Designing a minibinder against N-acetylmuramoyl-L-alanine amidase

The target is N-acetylmuramoyl-L-alanine amidase from Eubacteriales.

Target sequence: MDWQKIVVHHSASPINVRRGKEIVPVNAAMIREWHLTKGWSDIGYHFIILPDGRCEDGRPLYRPGAHCNVGHRNFIGIGICLVGDFSQLEEVPEAQMNGLIDKISSLMAAFHLKPEDIELHREVSGAATECPGRYFPDDILRKELQERLS

Starting binder sequence: MTEDERFFFTEKEILKEVKPGLPREGAEAAQRLIEKIEKALREKWPKEELDKLESELQQFFEEFVQ

This is the structural model for those sequences.
Amino acid sequence: MDWQKIVVHHSASPINVRRGKEIVPVNAAMIREWHLTKGWSDIGYHFIILPDGRCEDGRPLYRPGAHCNVGHRNFIGIGICLVGDFSQLEEVPEAQMNGLIDKISSLMAAFHLKPEDIELHREVSGAATECPGRYFPDDILRKELQERLS
Amino acid sequence: MTEDERFFFTEKEILKEVKPGLPREGAEAAQRLIEKIEKALREKWPKEELDKLESELQQFFEEFVQ
């Protein structure tokens, strides 16, 4: 694959769900389960960032994603998904933001990307979405990425 | 060259790299897509046809590139 972009998403889901009598965390395995149930071949995102900042692998990087149908982003954009609904949750946990920034920085080094190649889903031209939610702190993301270049 | 044309040119080159590692059916599908992309670029296909071609590329990778 010729990765040129990173596209940031949220799952638009609760961070925990009920399974019978238990409350279980939403993670890459559960999101994969949801996407397989929709008839997809695998999870649509390449990486999943948990609320505690852990990063789990999703779809392998040698395959196109299934996370953004416009601007060729499934083919040229690495999909990273934060677990949560940041149209409802007024804050992204600091640990989760740190985990996201660490993963983005690692991928930027690996694929020679610049901060301007990092996009929110709603910023992709032609995307009709509010993803990754109105409370996602784009200003914090941009500030932290610039600081890591210096 | 337009952004769409650059995208399809790059995907054509990727198909050429992937093709040798595929079973016969996959290699044949890759070759048909390479030729279809070459035609699309040569004939300057409209956006609707390029979108269909991208969908065909997506299906190819889903089926043959595990």

Every structure and binding outcome here is a computer prediction, not a laboratory measurement.

Design 1. In the starting binder, the first parent, Asp4 on helix 1 hydrogen-bonds to target His72, and Phe61 on helix 3 rests against target Pro64 and Phe75. Would D4N with F61D be a gain or a loss for binding? Prediction: A large loss. The variant has no reliable placement on the target. Putting a charged carboxylate against nonpolar rings is a likely cause, though the effects of the two changes cannot be separated.

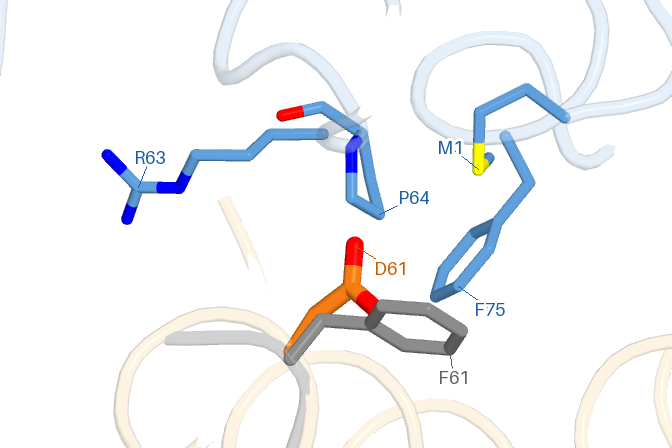
F61D laid onto the parent's pose near target Met1, Arg63, Pro64 and Phe75, with the old side chain gray, the new one orange and target residues blue. These views use one predicted model apiece and draw its polar contacts as dashes; the text counts only contacts that most of the models share.

Design 2. Binder Phe7 on helix 1 sits against target His72, Phe75 and Ile76. Binder Glu54 on helix 3 also touches His72 and Phe75, and hydrogen-bonds to the histidine. Does F7Y with E54H weaken binding? Prediction: Yes, severely. The bound arrangement becomes uncertain. The added hydroxyl may suit this largely nonpolar patch poorly, or histidine may be a poor substitute for the flexible, acidic glutamate.

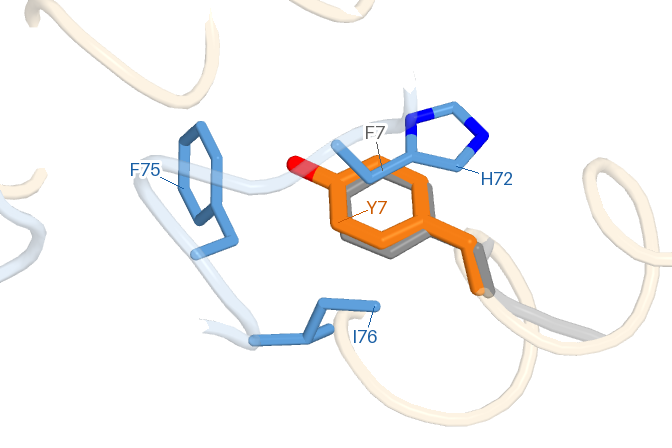
F7Y laid onto the parent's pose, beside target His72, Phe75 and Ile76.

Design 3. D4N and T10H alter helix 1, where Asp4 bonds to target His72 and Thr10 touches target Asp2. Does this variant hold onto the target as well as the parent? Prediction: No, it holds on less well. Its contacts cannot be assigned with confidence. The loss is smaller than in design 1, which shares D4N, hinting that F61D does harm of its own there.

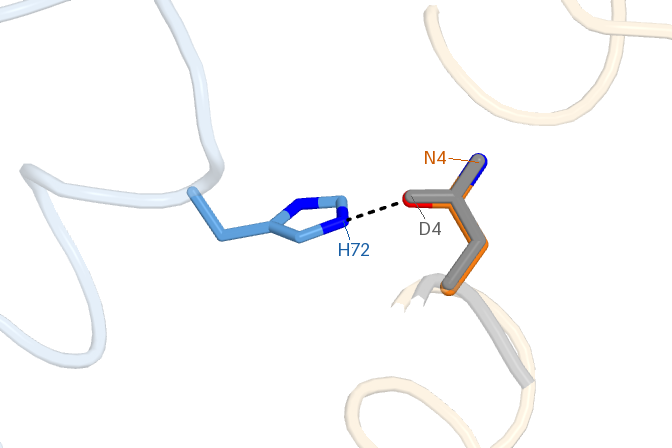
D4N beside target His72.

Design 4. D4S replaces the binder aspartate that bonds to target His72. E62Q replaces a helix 3 glutamate that hydrogen-bonds to target Ser41 and forms salt bridges with target Arg59 and Arg63. Does this variant gain or lose affinity, and why? Prediction: It loses a great deal. No dependable complex emerges. Both changes remove a negative charge, and glutamine cannot form salt bridges, so weaker attraction to the arginines is a plausible part of the explanation.

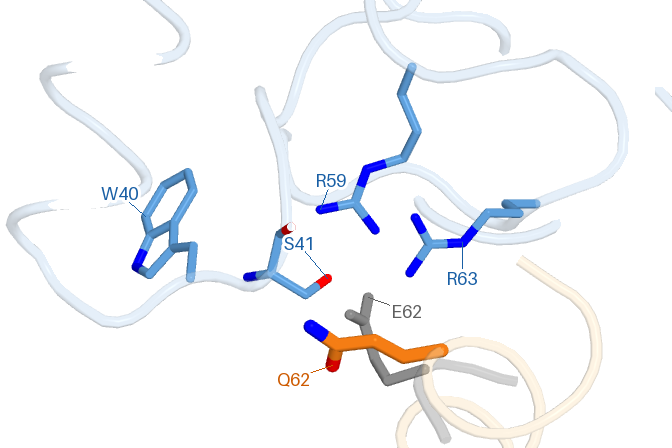
E62Q laid onto the parent's pose, with target Trp40, Ser41, Arg59 and Arg63.

Design 5. F7Y and E54L replace binder Phe7 and Glu54, which both lie against target His72 and Phe75. What verdict describes the consequence for binding? Prediction: Decline. The drop is steep, and where the binder would sit is unclear. Leucine cannot reproduce the glutamate's hydrogen bond to His72, but F7Y is shared with design 2 and could account for much of either loss.

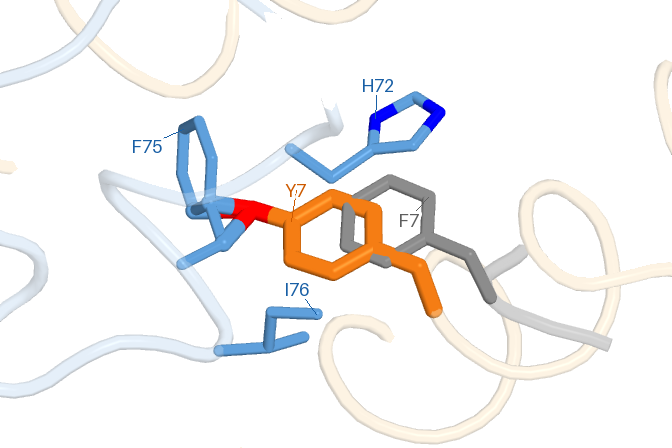
F7Y with target His72, Phe75 and Ile76.

Design 6. Binder Ile14 on helix 1 touches target Met1, while Gln66, in the binder's terminal loop, hydrogen-bonds through its backbone to target Tyr62. Would I14P with Q66F be a gain or a loss for binding? Prediction: A heavy loss. The modelled placement is too uncertain to interpret. Proline lacks the backbone NH that a helix uses for hydrogen bonding and may distort helix 1, although the bulky new terminal residue could also contribute.

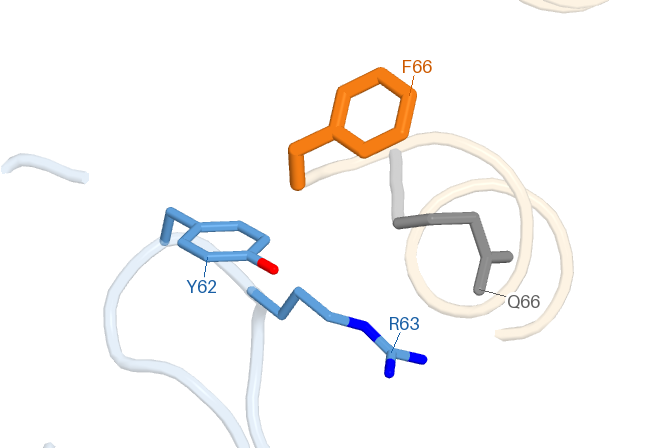
Q66F near target Tyr62 and Arg63.

Design 7. I14E alone puts an acidic side chain where binder Ile14 meets target Met1. Does it weaken binding? Prediction: No, it strengthens it greatly. Glu14 still lies against Met1 and adds a hydrogen bond to its backbone, while binder Thr10 eases away from target Asp2. Glutamate probably suits this spot because its methylene groups preserve the packing while its carboxylate reaches a polar partner that isoleucine cannot use. This design becomes the parent.

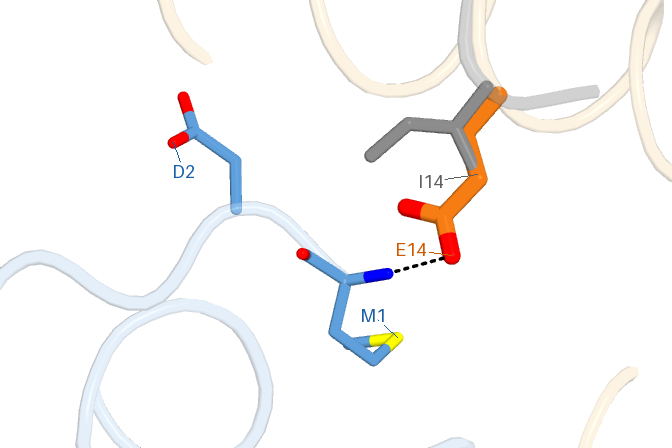
I14E with target Met1 and Asp2.

Design 8. Binder Arg24 on helix 2 has no consistent contact with the target. Binder Gln58 on helix 3 hydrogen-bonds to the backbone of target Gly65 and touches target Phe75. With R24K and Q58F, does the binder hold on as well as before? Prediction: Yes, and even better. Phe58 gives up the hydrogen bond and settles against target Pro64 and Phe75, while Lys24 makes no lasting contact. Added nonpolar packing is the likelier source of the gain, though neither change is tested alone. Both join I14E in the new parent.

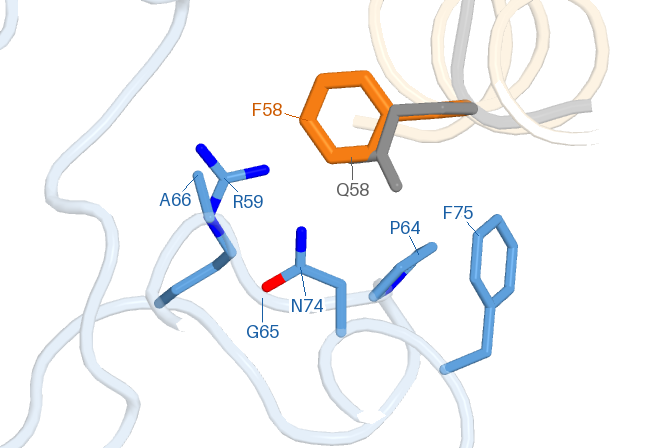
Q58F among target Arg59, Pro64, Gly65, Ala66, Asn74 and Phe75.

Design 9. In this parent, Thr10 only grazes target Asp2, and Phe61 spans target Pro64 and Phe75. Does a variant with T10Y and F61I gain or lose affinity, and why? Prediction: It loses affinity sharply. Tyr10 makes fuller contact with Asp2, but Ile61 reaches only Pro64. Binder Glu14 also stops packing against target Met1, and the backbone of binder Val65 loses its hydrogen bond to target Arg63. The shorter, branched side chain at 61 may leave a gap that changes how the whole binder sits.

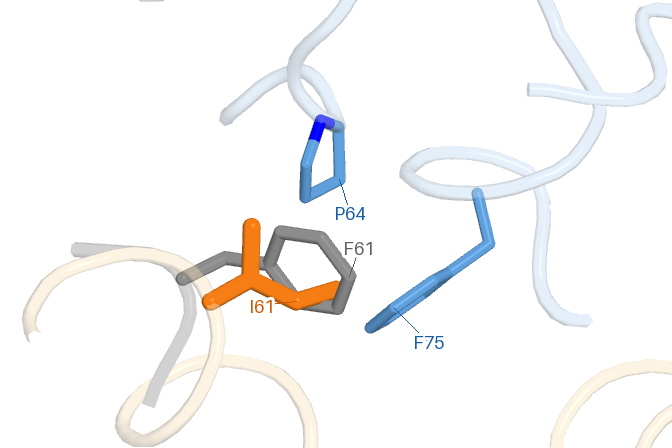
F61I beside target Pro64 and Phe75.

Design 10. Binder Glu54 bonds to target His72 and lies against it and Phe75, while the backbone of binder Gln66 bonds to target Tyr62. What do E54H and Q66V mean for binding? Prediction: Decline. It is a large one, yet His54 and Val66 keep those same interactions, so the contacts do not explain it. The lost negative charge at 54 is one possibility.

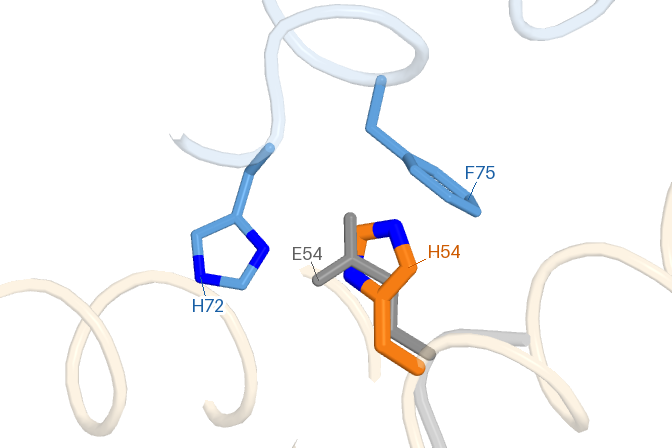
E54H with target His72 and Phe75.

Design 11. On binder helix 3, Leu57 touches target Phe75, and Phe61 touches both that residue and target Pro64. Would L57W with F61W be a gain or a loss for binding? Prediction: A major loss. The binder no longer finds a well-defined position. Tryptophans on neighboring helical turns may crowd each other or the target, which suggests that size matters here along with hydrophobic character.

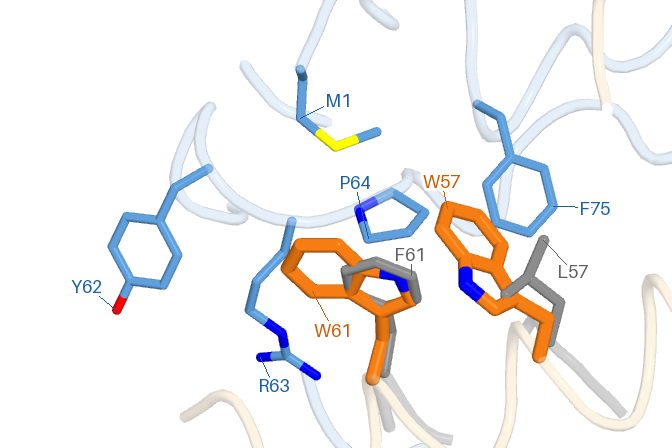
L57W and F61W near target Met1, Tyr62, Arg63, Pro64 and Phe75.

Design 12. E54D shortens the binder side chain that reaches target His72 and Phe75. E62M replaces the one that engages target Ser41, Arg59 and Arg63. Does this pair weaken binding? Prediction: Yes, by a wide margin. There is no trustworthy bound structure to inspect. Aspartate keeps the charge but may fall short of His72, and methionine cannot pair with the arginines. As in design 4, neutralizing position 62 accompanies a large predicted loss, again alongside another change.

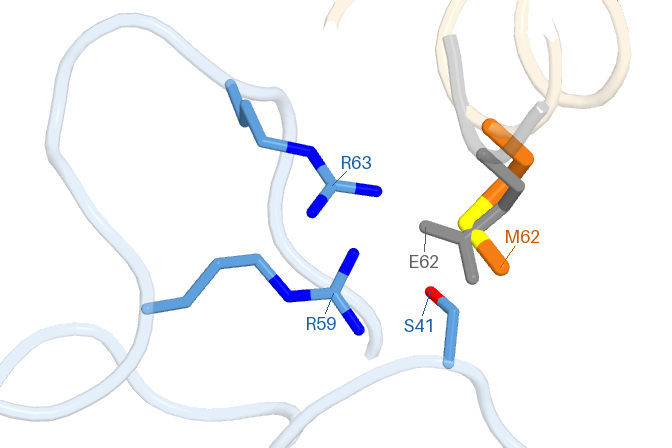
E62M with target Ser41, Arg59 and Arg63.

Design 13. Binder Phe7 contacts target His72, Phe75 and Ile76, and binder Phe58 contacts target Pro64 and Phe75. With F7Y and F58M, does the binder hold on as well as before? Prediction: No, far less well. Both new residues keep the same partners, so the cause is not evident from the contacts. Partly burying a hydroxyl may be costly, or flexible methionine may fit less snugly than a rigid ring.

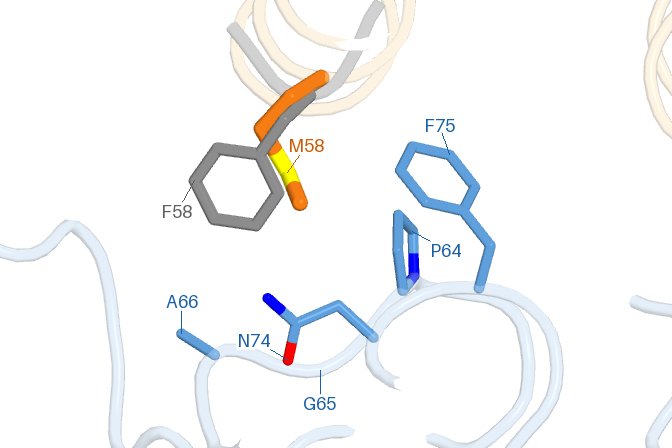
F58M among target Pro64, Gly65, Ala66, Asn74 and Phe75.

Design 14. F58M and F61V remove both helix 3 rings that rest on target Pro64 and Phe75. Does this variant gain or lose affinity, and why? Prediction: It loses a great deal. Met58 keeps both partners, but Val61 misses Phe75. Binder Glu14 loses its packing and hydrogen bond with target Met1, and binder Val65 loses its backbone bond to target Arg63. The resemblance to design 9 suggests that Phe61 helps seat other parts of the interface, though F58M may share the blame.

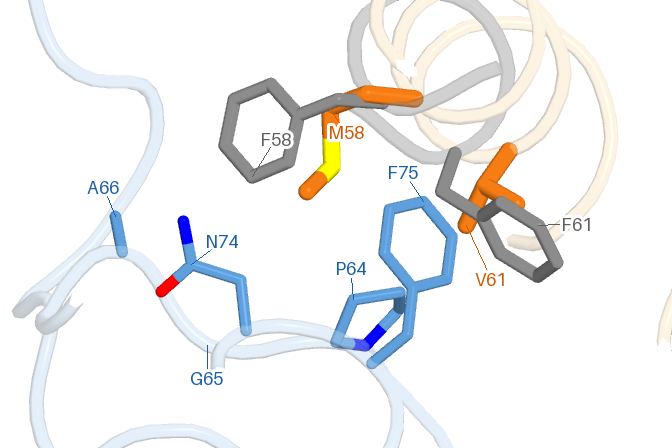
F58M and F61V with target Pro64, Gly65, Ala66, Asn74 and Phe75.

Design 15. On binder helix 1, Glu11 just brushes target Phe75, and Glu17 has no regular partner on the target. What verdict describes the binding consequence of E11V with E17K? Prediction: Improvement. Val11 now nestles against Phe75, while Lys17 makes no persistent contact. A small nonpolar side chain plausibly suits that ring better than a carboxylate does, but the charge reversal at 17 may also matter. Both changes pass into the new parent, alongside I14E, R24K and Q58F.

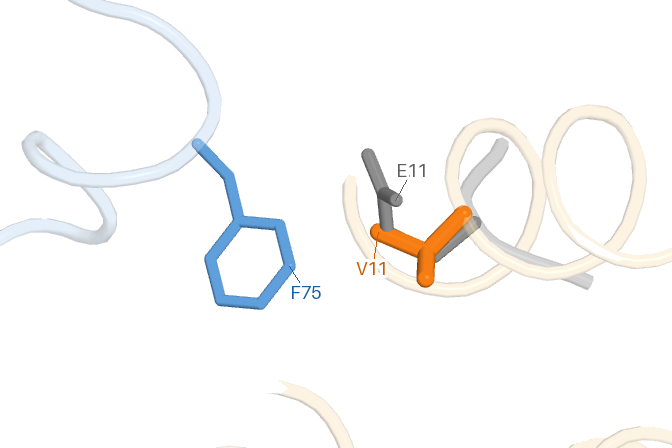
E11V beside target Phe75.

Design 16. The binder's terminal Gln66 hydrogen-bonds through its backbone to target Tyr62. Would Q66E be a gain or a loss for binding? Prediction: A loss. Glu66 only skims target Tyr62 and Arg63. Binder Glu62 loses its salt bridge to Arg63 and binder Val11 leaves target Phe75, although binder Phe58 regains a contact with target Pro64 that the parent lacks. The extra acid may disturb the existing charge pairing without forming a firm pair of its own.

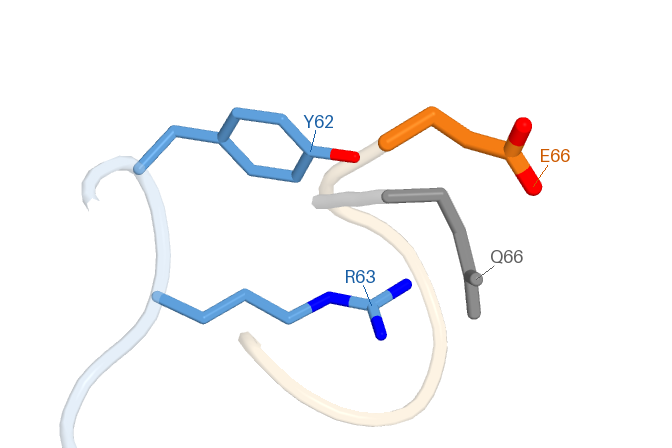
Q66E near target Tyr62 and Arg63, with the parent laid onto the new pose.

Design 17. F7N puts a small polar amide where binder Phe7 meets target His72, Phe75 and Ile76. Does it weaken binding? Prediction: Yes, greatly. Asn7 still touches His72 and Ile76 but not Phe75, and binder Asp4 loses its hydrogen bond to His72. Binder Phe8 comes into contact with His72 without making up the difference. Since this change is made alone, it supports a direct role for Phe7, probably in covering the nonpolar patch and positioning helix 1.

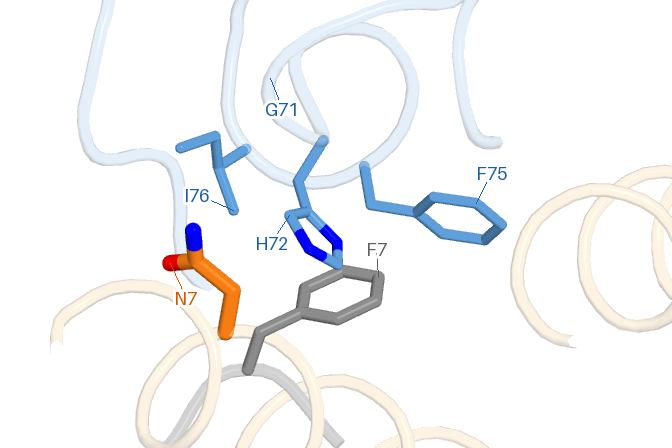
F7N with target Gly71, His72, Phe75 and Ile76.

The best design overall is design 15, which carries E11V, I14E, E17K, R24K and Q58F. It is predicted to bind far better than the starting binder, and its interface is modelled with confidence.

Final binder sequence: MTEDERFFFTVKEELKKVKPGLPKEGAEAAQRLIEKIEKALREKWPKEELDKLESELFQFFEEFVQ

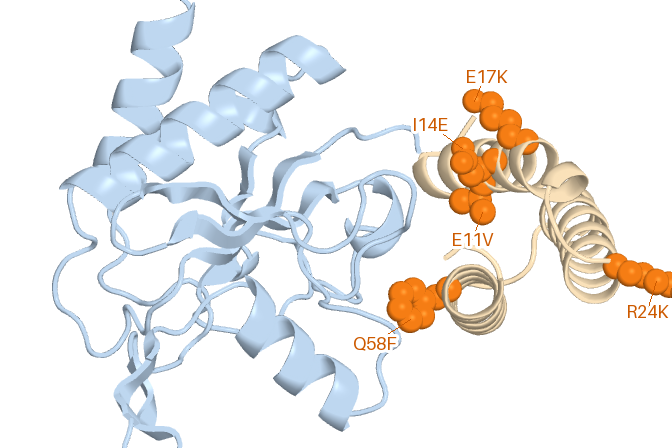
The final complex, with the target pale blue, the binder pale orange and the side chains that differ from the start as orange spheres.

What does this target want from a binder? The predictions favor a close-fitting nonpolar cluster around target Phe75, built from binder Phe7 and Val11 on helix 1 and Leu57, Phe58 and Phe61 on helix 3. In the final model, Phe7 also covers target His72 and Ile76, Phe58 touches target Ala66, and Phe61 touches target Pro64. Among the side chains tried, phenylalanine is favored at 7, 58 and 61.

Around that cluster, the predictions favor acidic side chains with specific partners. Binder Asp4 and Glu54 bond to target His72, Glu14 to the backbone of target Met1, and Glu62 to target Ser41, Arg59 and Arg63. The binder's terminal loop adds backbone hydrogen bonds to target Tyr62 and Arg63. Binder Lys17 and Lys24 have no evident role at the interface.

The clearest things to avoid are asparagine at binder position 7 and an extra acid at 66, since each lowers predicted binding on its own. With less certainty, because the changes come in pairs, the predictions also disfavor tyrosine at 7, proline at 14, methionine at 58, smaller or charged residues at 61, tryptophans at both 57 and 61, and replacing Asp4, Glu54 or Glu62.